The target is an outer membrane protein.

Target sequence: MSIRNVICVMVANNNFGFVEGAEYKMDLKTRCIIKGEEEWRAVVEDRGNIYIYSSDTMKTIAVFEFK

Starting nanobody binder, numbered sequentially along the chain: QVQLVESGGGSVQAGGSLRLSCAASGNISSILAIGWFRQAPGKEREGVAALFISSRITYYADSVKGRFTVSLDNAKNTVYLQMNSLKPEDTALYYCAAIRRRRSGGRSSSSEPEYWGQGTQVTVSA

The predicted pose of the binder on its target:
Amino acid sequence: MSIRNVICVMVANNNFGFVEGAEYKMDLKTRCIIKGEEEWRAVVEDRGNIYIYSSDTMKTIAVFEFK
Amino acid sequence: QVQLVESGGGSVQAGGSLRLSCAASGNISSILAIGWFRQAPGKEREGVAALFISSRITYYADSVKGRFTVSLDNAKNTVYLQMNSLKPEDTALYYCAAIRRRRSGGRSSSSEPEYWGQGTQVTVSA
């Protein structure tokens, strides 16, 4: 089973449509959070936080936790 | 509090290499990621590369991918930016910056790195 539910706990950049409090699916094999038809690469941190990070700006976009 | 000190900047001819260092001190355990940024005269600051400390996952701007490599010496609490095949358009003031780990039960609303170094100049002549 490679798909897990995550909850968005913080949105640092509102321009990308992530919603604080909303649930998303995460594919653990690809390490991507699924948003509609898009896959967003994420980093799993050793404290259980999951970050979407922008390679264009080198800044955090949003933070998630496993449910 | 975290302090970041850059070093290793200088002048080099096109095609040359430089290695920048970002030495971190203070509350090192609070650092999630170290990013490198640069700002050329008359331009906005742009992200160059980043490294997440625990996972060692790295990110690179398209303009430097394949030429720049970020790495960590955990024993020295120092992140390096190895810059190869340098071009005149790489000329800029280079900064390292740190993103703080999210506190247990706390919130962070900022997209900006929290701690910044003073910058080190890189100049690449044709």
């Amino acid at each position: 089973m490679s798909i897990r539910n995550v909850i968005c706990v913080m949105v640092a950049n509102n321009n990308f449509g992530f919603v604080e409090g909303a649930e998303y699916k995460m594919d653990l094999k690809t390490r991507c959070i699924i948003k509609g038809e898009e896959e967003w690469r994420a980093v799993v941190e050793d404290r259980g936080n999951i970050y979407i990070y922008s390679s264009d700006t080198m800044k955090t976009i949003a933070v998630f936790e496993f449910k | 509090q975290v302090q970041l000190v850059e070093s290793g900047g200088g002048s080099v001819q096109a095609g040359g290499s430089l290695r920048l260092s970002c030495a971190a001190s203070g509350n090192i355990s609070s650092i999630l990621a170290i990013g490198w940024f640069r700002q050329a005269p008359g331009k906005e600051r742009e992200g160059v590369a980043a490294l997440f400390i625990s996972s060692r996952i790295t990110y690179y701007a398209d303009s430097v991918k394949g030429r720049f490599t970020v790495s960590l010496d955990n024993a020295k609490n120092t992140v390096y930016l190895q810059m190869n095949s340098l071009k005149p358009e790489d000329t800029a003031l280079y900064y390292c910056a740190a993103i703080r780990r999210r506190r247990s039960g706390g919130r962070s609303s900022s997209s900006e790195p929290e701690y910044w170094g003073q910058g080190t100049q890189v100049t690449v002549s044709a």

All structures and effects on binding described here are computed, and none has been measured.

## Trial 1: Leu32

What happens when binder Leu32 is mutated to Asn?

Prediction: The modelled interaction gets much weaker than in the starting design, which remains the reference, meaning the best design so far. Leu32 rests against target Glu45 and Tyr51, whereas the mutant has no reliable binding position. This site probably needs a nonpolar side chain.

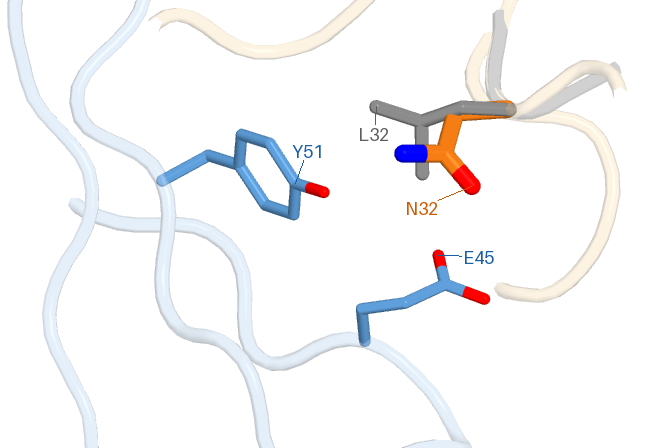
Leu32 to Asn overlaid on the earlier pose, with the old side chain gray, the new one orange, and target Glu45 and Tyr51 blue. These views use one predicted model apiece and draw its polar contacts as dashes; some don't hold up in repeat predictions, and the text doesn't count them.

## Trial 2: Ser54

How does the binder fare with Ser54 to Tyr?

Prediction: It comes out far behind in the prediction. Ser54 hydrogen-bonds to target Asp46, but the mutant cannot be placed with confidence. A rigid ring may fit poorly beside this acidic residue.

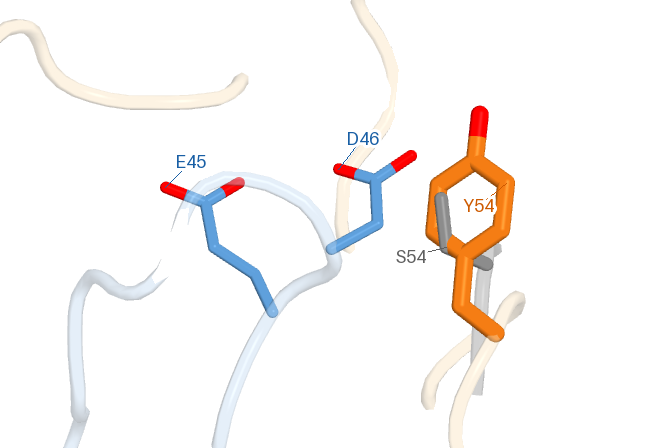
Ser54 to Tyr, near target Glu45 and Asp46.

## Trial 3: Ile99

What does Ile99 to Glu do?

Prediction: It is predicted to improve binding and joins the reference. Packing against target Tyr53 gives way to a hydrogen bond with target Thr60, whose hydroxyl plausibly suits a carboxylate. Elsewhere, the binder gains contacts with target Met58 and Asn49 but loses a salt bridge to target Glu20.

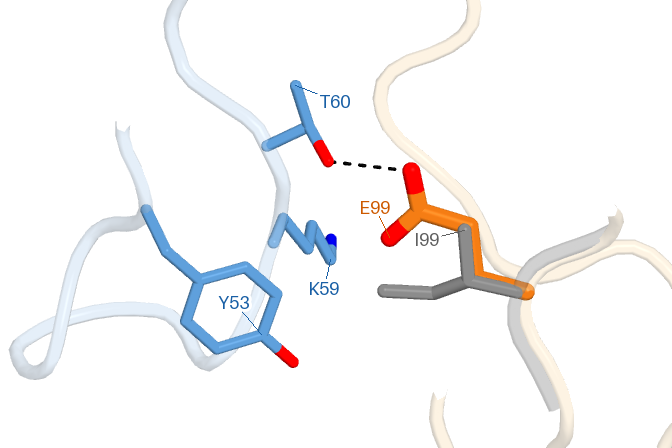
Ile99 to Glu, with target Tyr53, Lys59 and Thr60.

## Trial 4: Tyr59

How does Tyr59 to Met compare with the reference?

Prediction: Predicted binding is reduced, so Tyr59 stays. Methionine still touches target Tyr53, Ser55 and Met58, but no longer target Arg41 and Val43. The broad ring seems to cover these strands better than a slender chain.

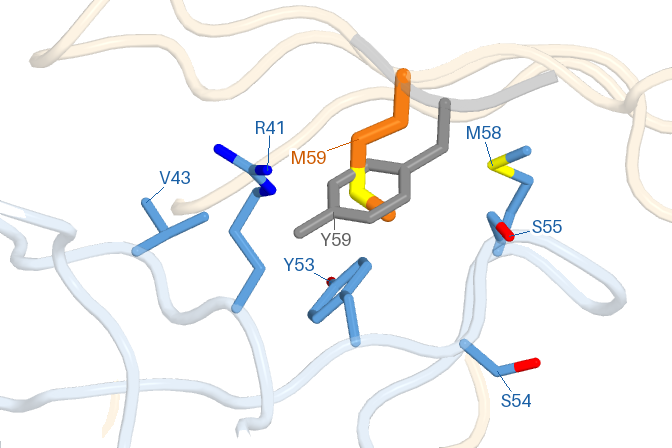
Tyr59 to Met, with target Arg41, Val43, Tyr53, Ser55 and Met58.

## Trial 5: Phe52 and Glu99

What follows from combining Phe52 to Arg with Glu99 to Tyr?

Prediction: The pair is predicted to be very damaging and is dropped. In the reference, Phe52 lies against target Val43, Glu45, Tyr51 and Tyr53, while Glu99 bonds to target Thr60. No convincing complex emerges for the mutant, and either mutation could be responsible.

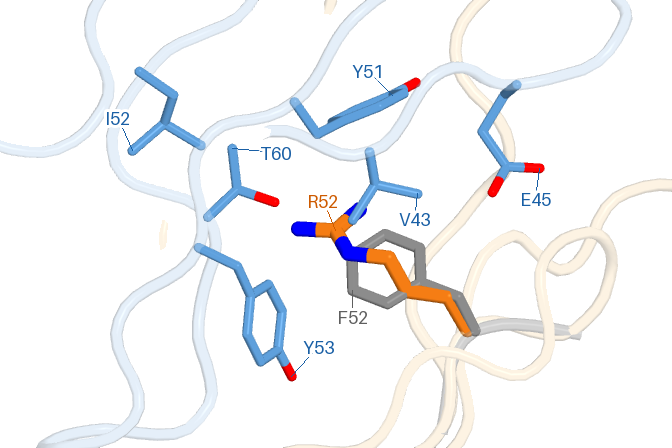
Phe52 to Arg overlaid on the earlier pose, with target Val43, Glu45, Tyr51 and Tyr53.

## Trial 6: Ala33

What is the effect of Ala33 to Val?

Prediction: The modelled interaction gets stronger, and Val33 is carried forward. Alanine makes no consistent contact, whereas valine reaches target Tyr53, probably filling a small gap. Among other shifts, binder Glu99 adds a hydrogen bond to the backbone of target Thr60.

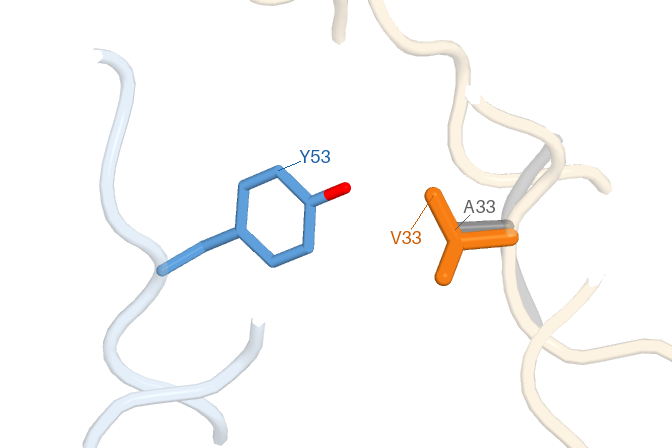
Ala33 to Val, beside target Tyr53.

## Trial 7: Ser54

Where does Ser54 to Asn leave the binder?

Prediction: Predicted binding is essentially unchanged, and the reference keeps serine. Both small polar residues only graze target Glu45 and Asp46, and contacts gained and lost elsewhere may cancel out.

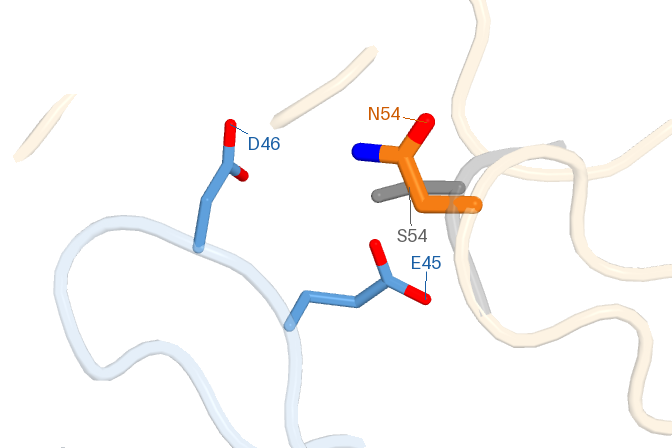
Ser54 to Asn, near target Glu45 and Asp46.

## Trial 8: Ile57 and Arg102

How do Ile57 to Leu and Arg102 to Leu perform together?

Prediction: They are predicted to impair binding severely, and neither is kept. Binder residue 57 still touches target Val43, while residue 102 moves from target Val9 and Val63 to target Met10 and Thr60, its backbone bonding to target Tyr51. The whole binder shifts, and its Phe52 loses target Glu45 and Tyr51. That disruption may explain the result, but neither mutation can be singled out.

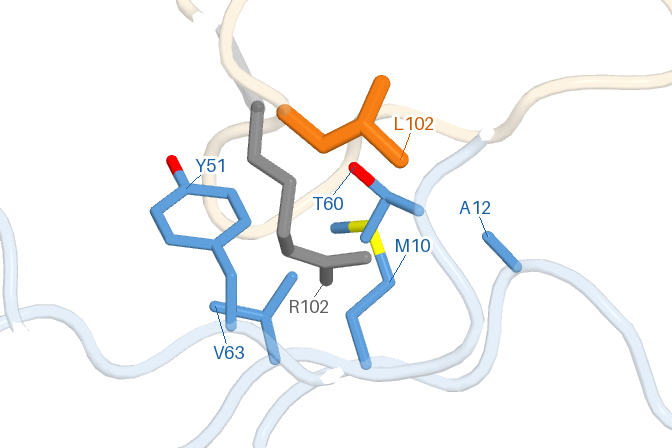
Arg102 to Leu, with the old binder overlaid on the new pose, near target Met10, Tyr51, Thr60 and Val63.

## Trial 9: Glu99

What happens with Glu99 to Leu?

Prediction: The mutant comes out behind in the prediction, so Glu99 remains. Leucine only brushes target Thr60 and cannot replace glutamate's hydrogen bonds to its side chain and backbone, a likely cause. Binder Asp62 also comes close to the like-charged target Asp56.

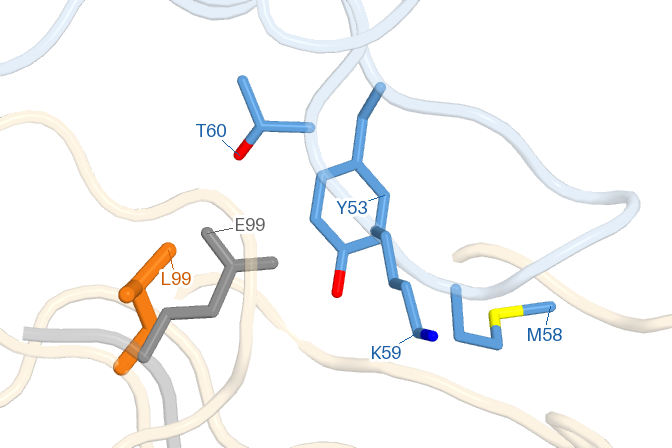
Glu99 to Leu, with target Tyr53, Met58, Lys59 and Thr60.

## Trial 10: Arg102

How does the binder respond to Arg102 to Lys?

Prediction: The mutation is predicted to be tolerated, with no clear gain, and is not adopted. Lysine keeps the positive charge and the contact with target Val63, trading target Val9 for target Met10 and Tyr51. New backbone hydrogen bonds to target Asn49 and Tyr51 bring no evident advantage.

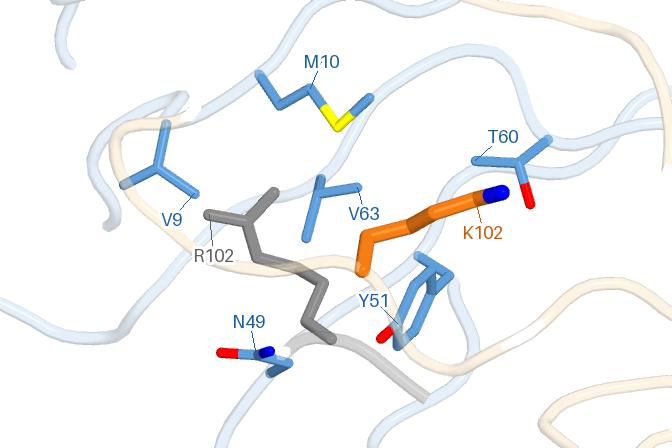
Arg102 to Lys, with target Val9, Met10, Asn49, Tyr51 and Val63.

## Trial 11: Phe52

What does Phe52 to Glu do?

Prediction: Predicted binding is sharply reduced, and the reference stands. The mutant finds no dependable fit. Glutamate removes the ring covering target Val43, Tyr51 and Tyr53, and may also repel target Glu45.

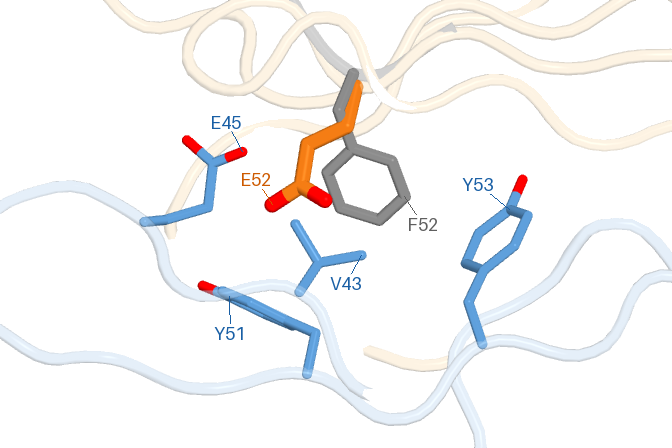
Phe52 to Glu overlaid on the earlier pose, with target Val43, Glu45, Tyr51 and Tyr53.

## Trial 12: Phe52

What about Phe52 to Pro?

Prediction: The modelled interaction gets far weaker, so Phe52 is retained. The mutant's placement is uncertain. Although nonpolar, proline is probably too short to cover the same patch and may distort the binder's loop.

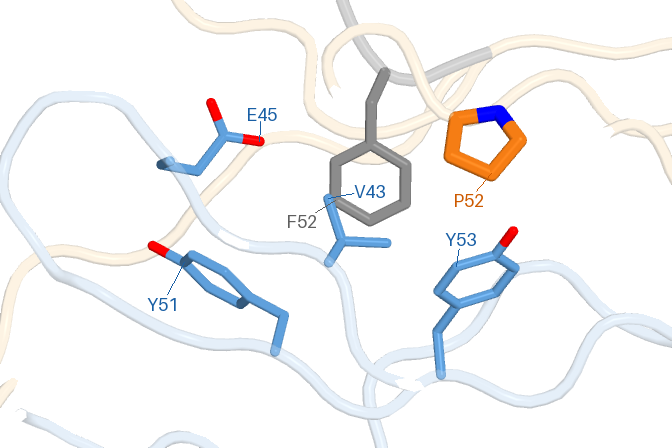
Phe52 to Pro, with target Val43, Glu45, Tyr51 and Tyr53.

## Trial 13: Ser111

How does Ser111 to Gly fare?

Prediction: It is predicted to be advantageous and enters the reference. Serine sits against target Ala12, while glycine merely skims target Met10, Ala12, Lys59 and Thr60. Binder Arg102 gains a backbone hydrogen bond to target Tyr51. Glycine's own contacts do not explain the gain, though its flexibility may help the loop settle.

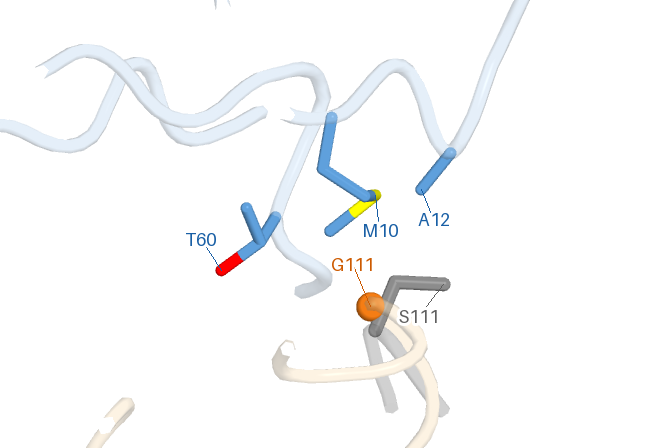
Ser111 to Gly, near target Met10, Ala12 and Thr60.

## Trial 14: Ser54 and Arg102

What results from pairing Ser54 to Arg with Arg102 to Phe?

Prediction: This design comes out ahead in the prediction and becomes the reference. Where serine hardly reaches target Glu45, Arg54 lies against target Asp46 and forms a salt bridge with it. Phe102 gives up a salt bridge to target Glu65, keeps contact with target Val9 and Val63, and adds packing against target Met10 and Tyr51. Both side chains appear suited to their surroundings, but their separate contributions are unknown.

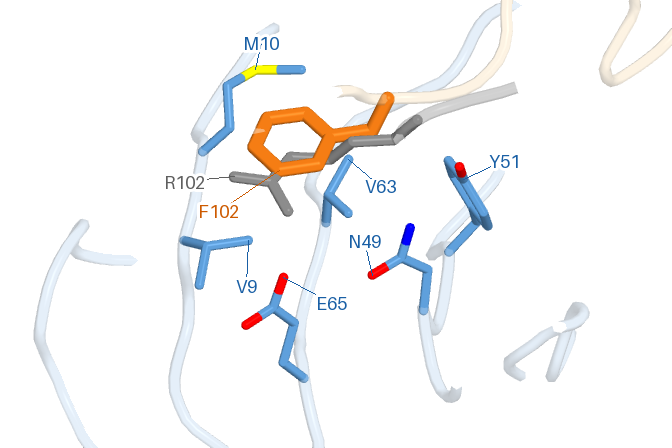
Arg102 to Phe, with target Val9, Met10, Tyr51, Val63 and Glu65.

## Trial 15: Phe102

What is the effect of Phe102 to Tyr?

Prediction: The two come out about level in the prediction, and Phe102 stays. Both rings contact target Val9, Met10, Tyr51 and Val63, and the backbone bond to target Tyr51 persists. The hydroxyl appears to add little.

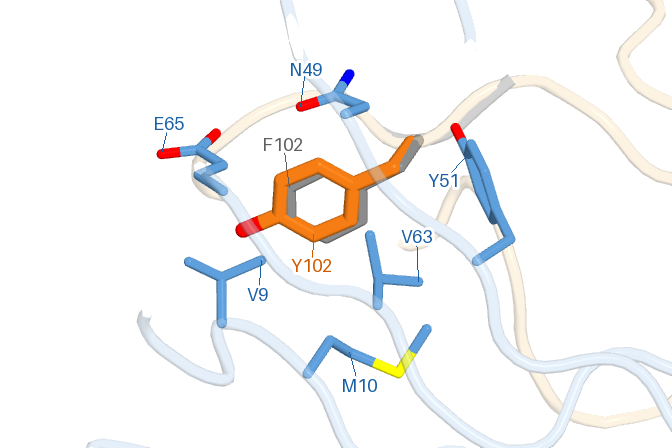
Phe102 to Tyr, with target Val9, Met10, Tyr51 and Val63.

## Trial 16: Leu32 and Ser109

How does the binder fare with Leu32 to Glu plus Ser109 to Val?

Prediction: Predicted binding is greatly reduced, and both mutations are discarded. Glu32 retains leucine's packing partners and hydrogen-bonds to target Tyr51, but puts a negative charge beside target Glu45, which loses its salt bridge to binder Arg101. Binder residue 109 has no lasting target contact in either form, so repulsion is the likelier cause, though it is not tested alone.

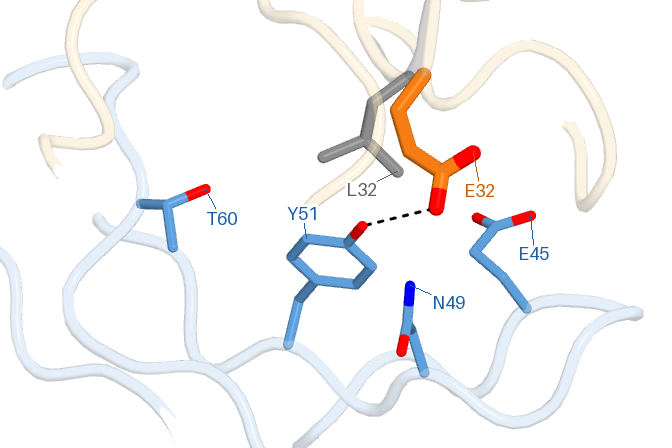
Leu32 to Glu, with target Glu45, Asn49, Tyr51 and Thr60.

## Trial 17: Ala50

What happens with Ala50 to Lys?

Prediction: It is predicted to be highly damaging and is not kept. Alanine tucks against target Tyr53, whereas the mutant has no well-defined bound arrangement. A long, charged side chain probably lacks room here.

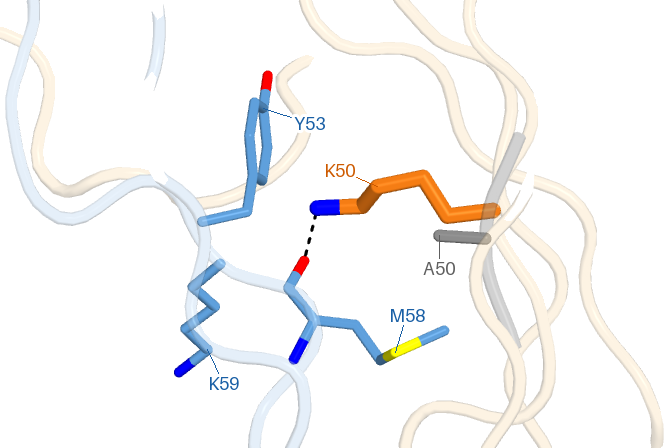
Ala50 to Lys, with target Tyr53, Met58 and Lys59.

## What the predictions favor

The best design comes from trial 14 and is far ahead of the start in predicted binding. It carries Ala33 to Val, Ser54 to Arg, Ile99 to Glu, Arg102 to Phe and Ser111 to Gly.

Final sequence: QVQLVESGGGSVQAGGSLRLSCAASGNISSILVIGWFRQAPGKEREGVAALFIRSRITYYADSVKGRFTVSLDNAKNTVYLQMNSLKPEDTALYYCAAERRFRSGGRSSSGEPEYWGQGTQVTVSA

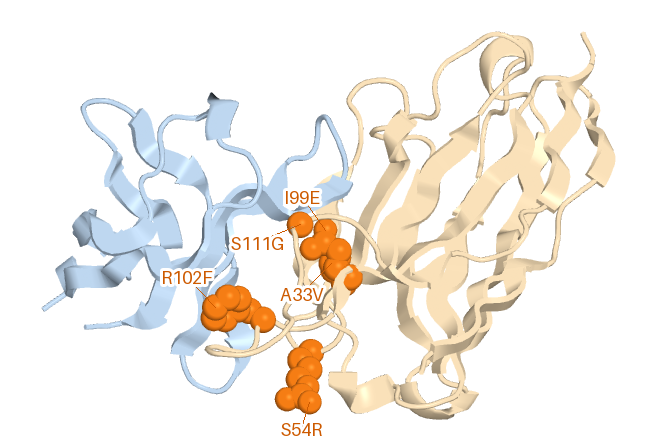
The final complex, with the target pale blue, the binder pale orange and the side chains that differ from the start as orange spheres.

The predictions favor a binder that covers the target's strands around Val43, Tyr51 and Tyr53 with nonpolar surface: aromatic Phe52 and Tyr59, aliphatic Leu32 and Val33, and small Ala50. At binder position 102, either Phe or Tyr suits the patch around target Val9, Met10 and Val63, and glycine is preferred over serine at position 111.

Polar side chains are favored where they have a matching partner. Binder Glu99 accepts hydrogen bonds from target Thr60, while binder Arg54, Arg101 and Glu112 pair with target Asp46, Glu45 and Lys59, respectively.

The predictions argue against polar or acidic residues at binder position 32, loss of the ring at 52 or 59, lysine at 50, tyrosine at 54, and a nonpolar replacement for Glu99.